# Mutating a nanobody against an LprI domain protein

The target is the lysozyme inhibitor LprI N-terminal domain-containing protein from Betaproteobacteria.

Target sequence: MSAEFEYIAVDLDNDQKKLILKLASLWVRDEVTQADLNNNRKKWIRFRKYALSEVAGELAYYLNRSKNAYQSAYLDELIEHLEAYL

Starting nanobody, numbered sequentially along the chain: QVQLQESGGGLVQAGGSLRLSCAASGRTEGIYSVGWFRQAPGKEREFVAAIRWSTGYTNYADSVKGRFTISRDNAKNTVYLQMNSLKPEDTAVYYCAAPASDSGGTVEEYWGQGTQVTVSS

Co-folded model of the target and the binder:
């Protein structure tokens, strides 16, 4: 079998990409996902399904421990957005 | 400050089984999930399996589904990877890794030193 992996393309702006790289980097080390996240011109970011799931979960974990109302609202919106693709 | 220590690697014949352990110590209350990754010489480190520390929810790479099982023993702060029906292409150094928050709210990645798994035909 060729090494053709299944990816889910997620619409993200550059601020959302930076947040994912900052808070959930362990799960997005796949070369394709990394390249997309680090390319400011890419709008549609390819995630492996496990990666998308783990990113959403880790952001939710961090949200539940956040003391900042602006950060909490932003994380909540991002989490809902990611989960819509699962 | 989390320390991860893998154990259980070794040499095994194709079709055989091994069980890897990842023991976590230090400030483990910040751990969200534990993942197993592997790296063969000259290749990129790849995801194998993950288990969420508190819920037990699991994820697997397609290449290991049905052959590998990840589990946890929270009383021992240990995650296990049961590897069955091993193939030569499973030969790699296996690492456990975890994201964990520190007291300052920063999320850090913690990696073990790795354990060698060698599958001979």
């Amino acid at each position: 079998m060729s090494a053709e992996f299944e990816y889910i393309a997620v619409d993200l702006d550059n601020d959302q990409k930076k947040l994912i790289l900052k808070l959930a980097s362990l799960w997005v080390r796949d070369e394709v996902t990394q390249a997309d996240l680090n390319n400011n011109r890419k709008k549609w970011i390819r995630f492996r399904k496990y990666a998308l799931s783990e990113v959403a979960g880790e952001l939710a974990y961090y949200l539940n421990r956040s003391k900042n109302a602006y950060q909490s609202a932003y994380l909540d919106e991002l989490i809902e957005h990611l989960e819509a693709y699962l | 400050q989390v320390q991860l220590q893998e154990s259980g690697g070794g040499l095994v014949q194709a079709g055989g089984s091994l069980r890897l352990s990842c023991a976590a110590s230090g400030r483990t209350e910040g751990i969200y999930s534990v993942g197993w990754f592997r790296q063969a010489p000259g290749k990129e480190r790849e995801f194998v399996a993950a288990i969420r520390w508190s819920t037990g929810y699991t994820n697997y790479a397609d290449s290991v589904k049905g052959r590998f099982t990840i589990s946890r023993d929270n009383a021992k702060n240990t995650v296990y990877l049961q590897m069955n029906s091993l193939k030569p292409e499973d030969t790699a150094v296996y690492y456990c890794a975890a994201p964990a928050s520190d007291s300052g709210g920063t999320v850090e990645e913690y990696w073990g030193q790795g354990t060698q798994v060698t599958v001979s035909s």

All structures and binding outcomes here are computed and have not been tested by experiment.

## A50H

Quick sanity check on A50H: gain, loss, or wash?

Prediction: A large loss. The binder's Ala50, in CDR2, rests against target Trp27. With histidine, the complex cannot be modeled reliably, perhaps because a rigid, polar ring fits this space poorly.

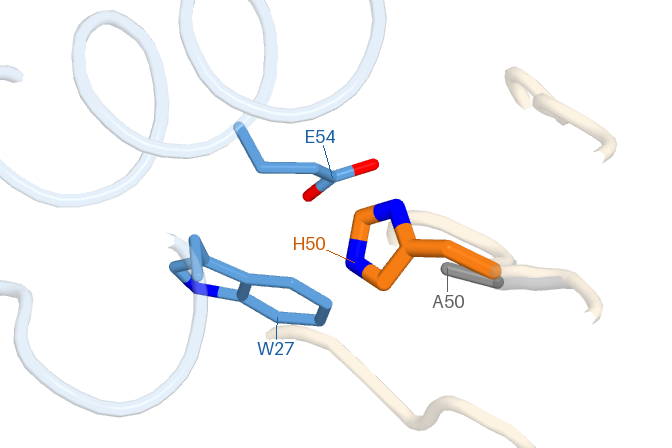
A50H overlaid on the earlier pose near Trp27 and Glu54, with the old side chain gray, the new one orange and target residues blue. Throughout, dashed lines are the polar contacts of just the one model drawn; a bond that most other predictions lack is treated as absent in the text.

## Y32F

Does the Y32F mutant enhance modeled binding?

Prediction: No, binding is essentially unaltered, so tyrosine stays. Either ring at this CDR1 position lies against target Gly57, Glu58 and Tyr61, suggesting that the hydroxyl adds little in this design.

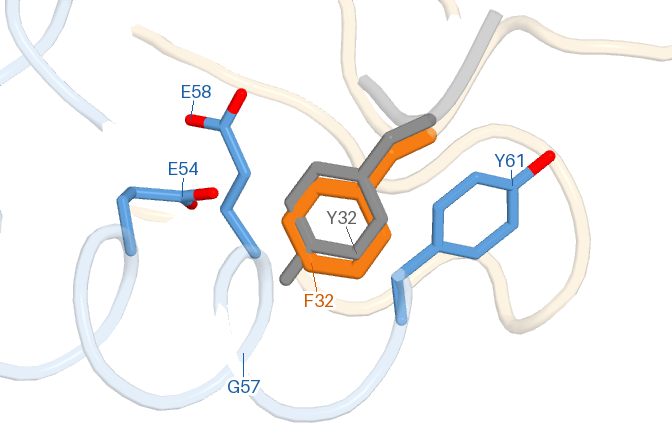
Y32F beside target Glu54, Gly57, Glu58 and Tyr61.

## G35L+A98I

Is G35L+A98I expected to bind less well than the best design so far?

Prediction: Yes, far less well. Gly35 in CDR1 and Ala98 in CDR3 only graze target Trp27 and Leu26, respectively. The mutant has no dependable placement on the target. Crowding is plausible, though either mutation could be responsible.

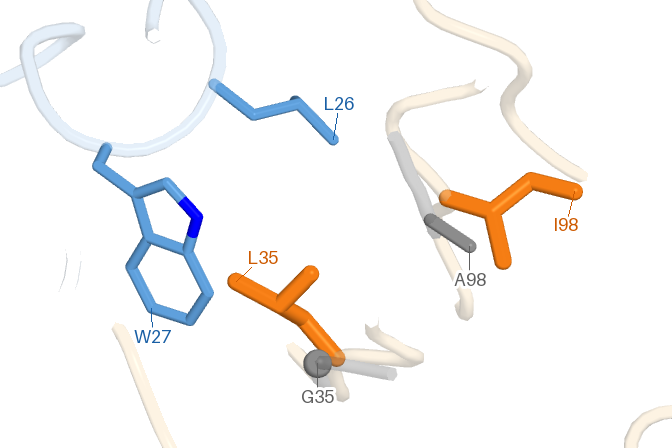
G35L+A98I with target Leu26 and Trp27.

## E29L+V107K

Would E29L+V107K be a stronger or a weaker candidate?

Prediction: Neither; it seems equivalent and is not kept. Position 29 in CDR1 loses a glancing contact with target Tyr61. In CDR3, valine's contact with target Tyr62 gives way to a lysine that meets target Lys22 and hydrogen-bonds to the Leu21 backbone. These exchanges may cancel out.

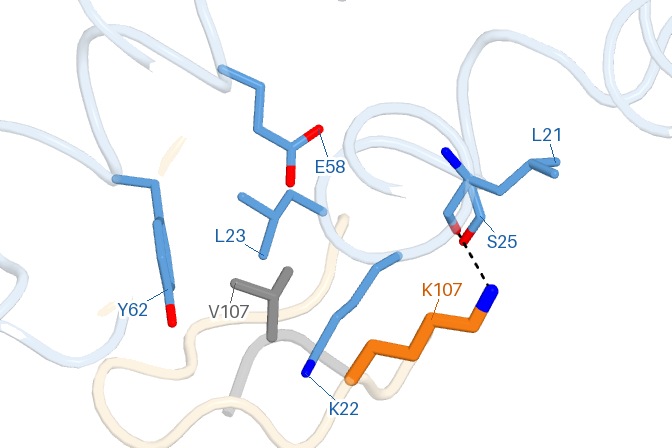
V107K among target residues including Leu21, Lys22 and Tyr62.

## W53L

Does W53L make this nanobody a better binder?

Prediction: Yes, it does, and W53L is carried forward. Neither side chain at this CDR2 position holds a lasting contact with the target, so the benefit is probably indirect. Binder Tyr32 and Asn59 gain hydrogen bonds to target Glu58 and the Tyr50 backbone, respectively, although binder Ser33 parts from target Trp27.

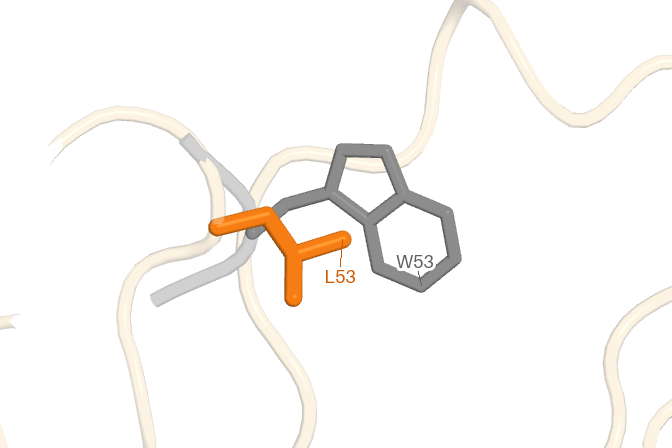
W53L, with no target residue near enough to show.

## S101E

Does S101E weaken or strengthen computed binding?

Prediction: It strengthens binding and is kept. Ser101 in CDR3 merely brushes target Tyr61, Tyr62 and Arg65. The longer glutamate lies against Tyr62 and forms a salt bridge with Arg65, so reach and complementary charge probably explain the gain.

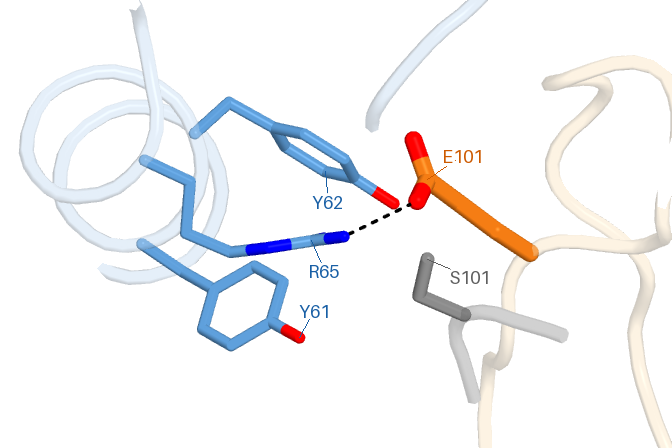
S101E facing target Tyr61, Tyr62 and Arg65.

## Y32H

A quick check on Y32H: gain, loss, or wash?

Prediction: A large loss. Histidine retains the hydrogen bonds that tyrosine now makes to target Glu58 and Tyr62, so local contacts do not explain it. However, the binder shifts, and its framework residues Phe37 and Glu44 leave target Trp27 and Glu31.

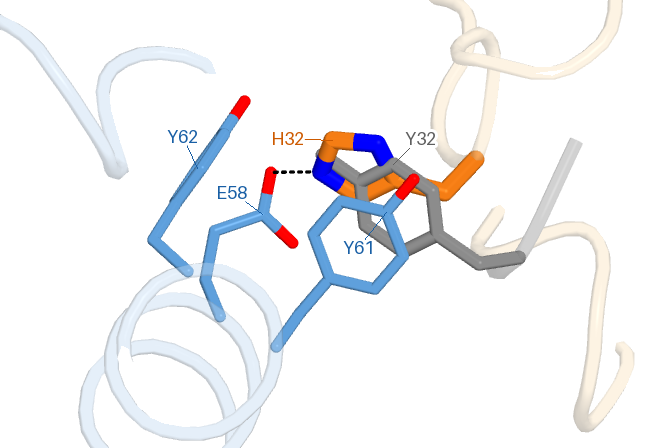
Y32H with target Glu58, Tyr61 and Tyr62.

## E101V

Does the E101V mutant enhance predicted binding?

Prediction: No, it greatly reduces binding. Valine touches target Tyr61 but gives up the Tyr62 contact and the Arg65 salt bridge. Together with the serine comparison, this suggests that binder position 101 benefits from a long acidic side chain.

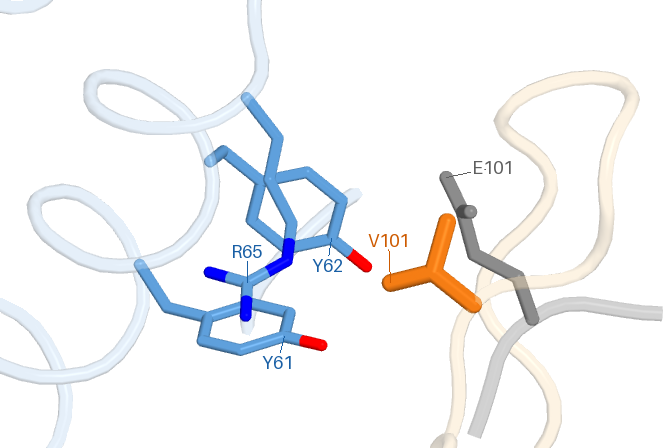
E101V near target Tyr61, Tyr62 and Arg65.

## P99R

Is P99R expected to bind less well than the best design so far?

Prediction: Yes, much less well. Pro99 in CDR3 sits against target Leu26 and Glu58. Arginine keeps both contacts, adding a Glu58 salt bridge and hydrogen bonds to target Ser25 and the Leu23 backbone. Yet binder Ala97 leaves Leu26. Burying a large charged group or losing proline's rigidity may cost more than the new bonds return.

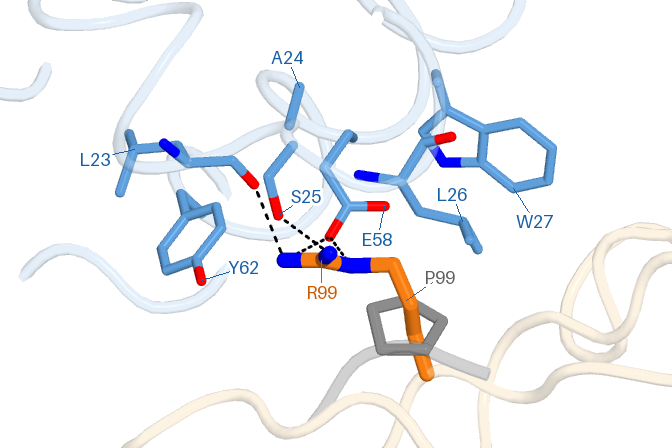
P99R among target residues including Leu23, Ser25, Leu26 and Glu58.

## E29D+Y32H

Would E29D+Y32H be a stronger or a weaker candidate?

Prediction: Weaker, it seems. Binder Glu29 has no stable partner, and aspartate only skims target Arg65. Binder His32 keeps the hydrogen bond to target Glu58 but not the one to Tyr62. The binder again shifts, separating its Phe37 from target Trp27, which may contribute.

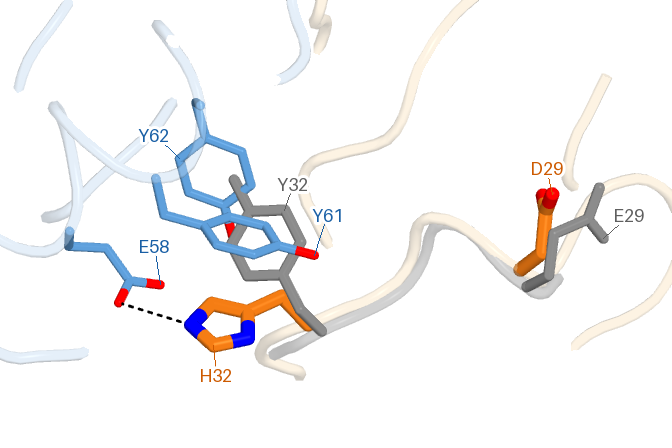
E29D+Y32H near target Glu58, Tyr61 and Tyr62, with the old binder overlaid on the new pose.

## Y32H+Y57S

Does Y32H+Y57S make a better binder?

Prediction: Yes, and both mutations are kept. In CDR2, Tyr57 scarcely reaches target Ser53, whereas serine hydrogen-bonds to target Glu54. Binder His32 and Ser33 both hydrogen-bond to target Glu58, and this time the pose holds. Since Y32H alone does much worse, Y57S appears to make the difference, though it is untested without histidine.

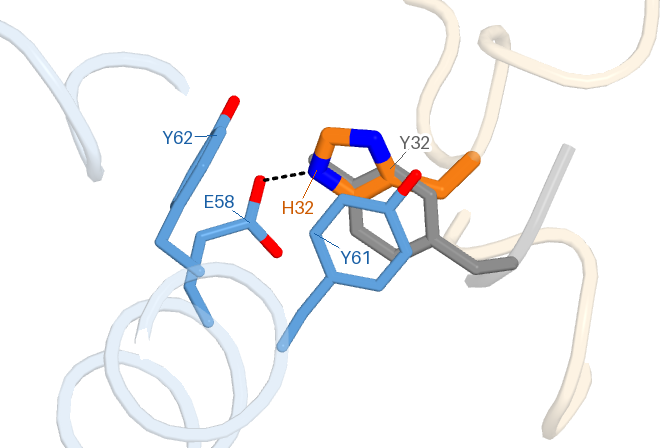
Y32H in the double mutant, beside target Glu58, Tyr61 and Tyr62.

## S33N+A50Y

Does S33N+A50Y weaken or strengthen modeled binding?

Prediction: It weakens binding sharply. Position 33 in CDR1 trades its hydrogen bond to target Glu58 for contact with Trp27. The binder's new tyrosine replaces alanine's contact with target Leu26, meeting Trp27 and hydrogen-bonding to Glu54. The lost bond or the bulky ring could be to blame.

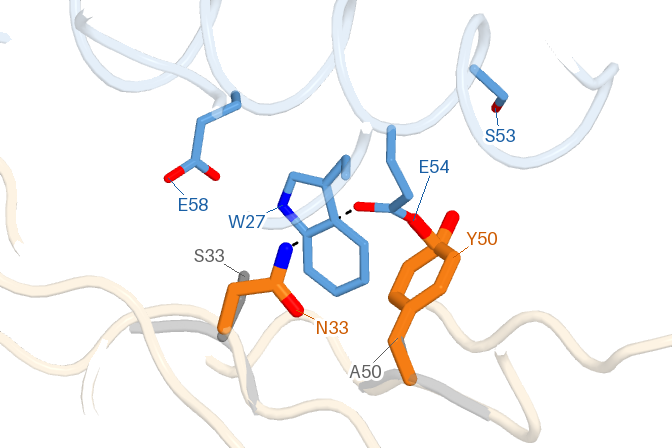
S33N+A50Y near target Trp27, Glu54 and Glu58, with the old binder overlaid on the new pose.

## V34M

Quick sanity check on V34M: gain, loss, or wash?

Prediction: A loss. Both residues at this CDR1 position make only marginal contact with target Leu26, so the contacts leave this result unexplained.

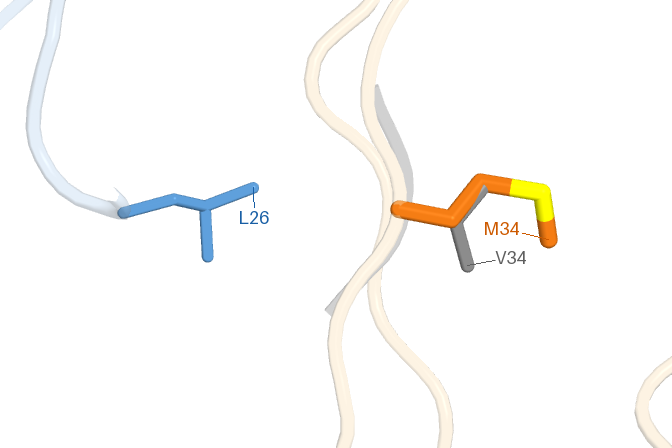
V34M near target Leu26.

## R52M

Does the R52M mutant enhance computed binding?

Prediction: No, it reduces binding greatly. Arg52 in CDR2 leans on target Trp27, forms salt bridges with Glu54 and Glu58, and hydrogen-bonds to the Glu54 backbone. Methionine retains only the Trp27 contact, apparently serving this acidic patch poorly in this pose.

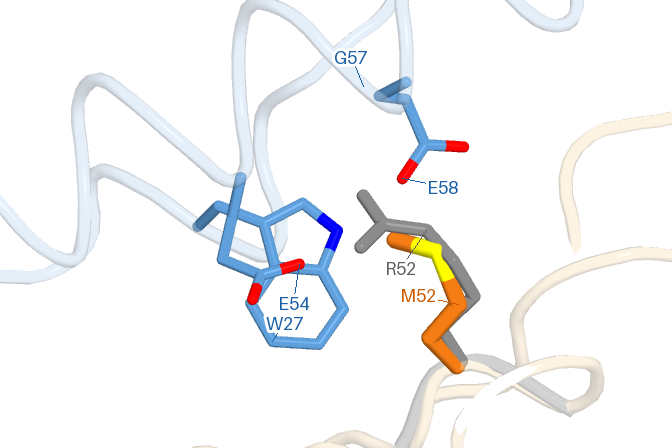
R52M with target Trp27, Glu54, Gly57 and Glu58.

## V107W

Is V107W expected to bind less well than the best design so far?

Prediction: Yes, less well. The binder's Val107 now touches both Leu23 and Tyr62 of the target. Tryptophan, despite its size, keeps only Tyr62, suggesting a poorer fit.

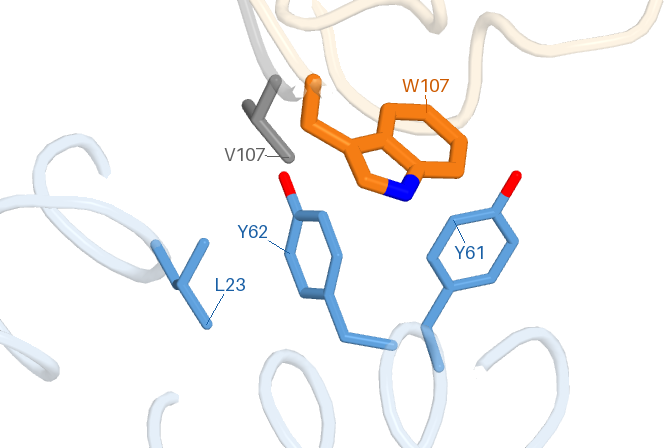
V107W beside target Leu23, Tyr61 and Tyr62.

## R52A+T55S

Would R52A+T55S be a stronger or a weaker candidate?

Prediction: Much weaker, it seems. Alanine still touches target Trp27 but loses arginine's bonds to Glu54 and Glu58. Position 55 in CDR2 has no consistent target contact before or after. The resemblance to R52M points toward position 52 without isolating it.

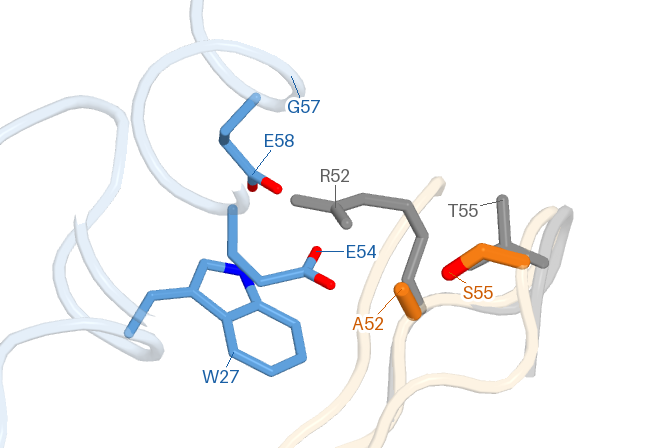
R52A+T55S with target Trp27, Glu54, Gly57 and Glu58.

## R52A+T55G

Does R52A+T55G make a better binder?

Prediction: No, it is about the same and is not kept. Neither new residue engages the target, and the binder shifts, losing bonds from its Ser33 to target Glu58 and its Glu101 to target Arg65. The contacts do not explain this tolerance. Only Gly55 differs from the previous mutant, so its flexibility may permit a compensating arrangement.

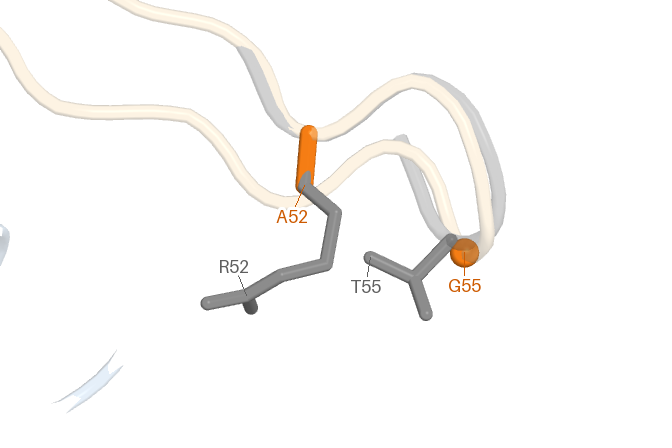
R52A+T55G with the old binder overlaid on the new pose and no target residue near enough to show.

## A50L+R52N

Does A50L+R52N weaken or strengthen predicted binding?

Prediction: It strengthens binding, and both mutations are kept. Leucine exchanges alanine's contact with target Leu26 for Trp27 and Glu54. Asparagine gives up arginine's salt bridges but hydrogen-bonds to Glu54, while binder Asn59 regains contact with target Tyr50. Nonpolar packing beside a compact polar partner may suit this patch, though neither mutation can be credited alone.

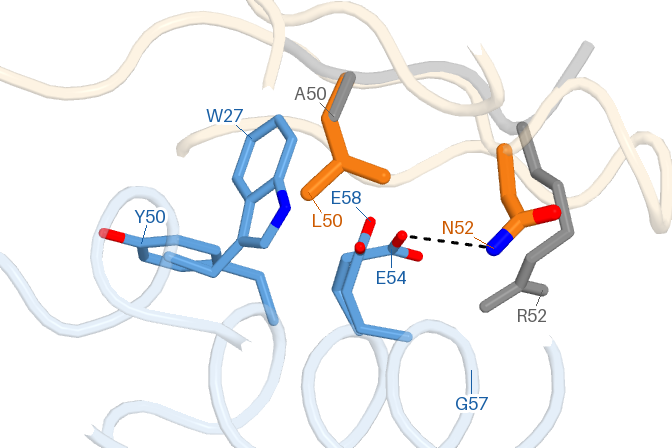
A50L+R52N near target Trp27, Tyr50, Glu54 and Glu58, with the old binder overlaid on the new pose.

## N59R

A quick check on N59R: gain, loss, or wash?

Prediction: A large loss. Asn59 in CDR2 rests on target Tyr50. With arginine, no trustworthy model of the complex emerges, possibly because the long, charged side chain is hard to accommodate.

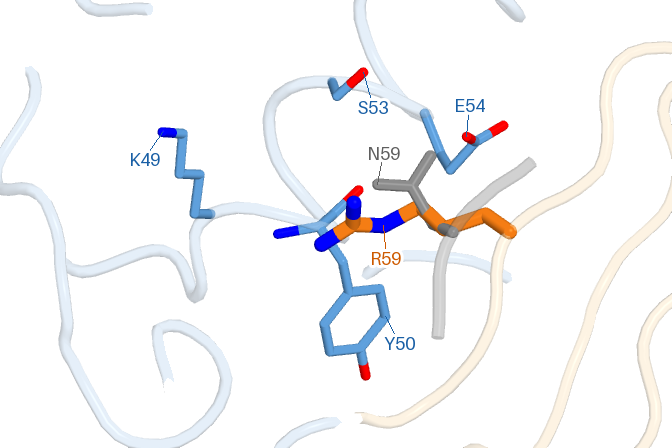
N59R near target Lys49, Tyr50, Ser53 and Glu54.

## W53L+S101E+Y32H+Y57S+A50L+R52N

The best design overall carries these six mutations. It is predicted to bind far better than the starting nanobody, and its interface is modeled with confidence.

Final sequence: QVQLQESGGGLVQAGGSLRLSCAASGRTEGIHSVGWFRQAPGKEREFVALINLSTGSTNYADSVKGRFTISRDNAKNTVYLQMNSLKPEDTAVYYCAAPAEDSGGTVEEYWGQGTQVTVSS

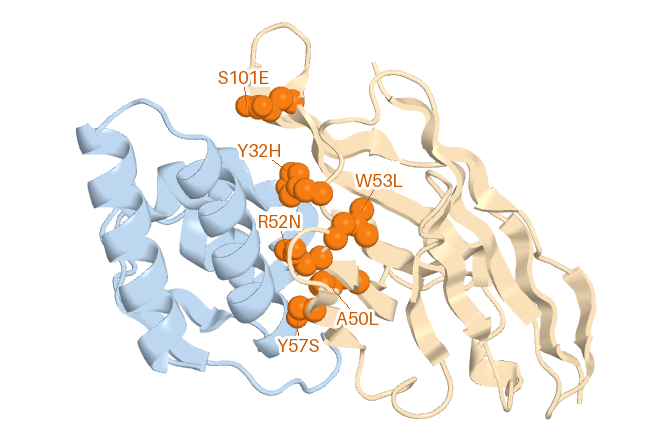
The final complex, with the target pale blue, the binder pale orange and side chains that differ from the start as orange spheres.

The predictions favor a nonpolar surface over target Leu26 and Trp27, supplied by binder Phe37, Leu50, Ala97, Pro99 and Trp111. Around it, binder Phe47 and Asn59 cover target Tyr50, and the binder's compact Val107 meets target Leu23 and Tyr62.

They also favor polar partners for the target's charges. Binder His32 and Ser33 hydrogen-bond to target Glu58, and binder Asn52 to target Glu54. The binder's acidic Glu101 and Glu109 pair with target Arg65 and Arg29, respectively. Context matters: His32 is favored alongside Ser57, and Leu50 and Asn52 are supported only as a pair.

The predictions argue against rings at binder position 50, arginine at 59 or 99, methionine at 34, tryptophan at 107, and enlarging 35 and 98 together. They also discourage replacing Glu101 with valine, or removing the polar group at 52 while the pose stays the same.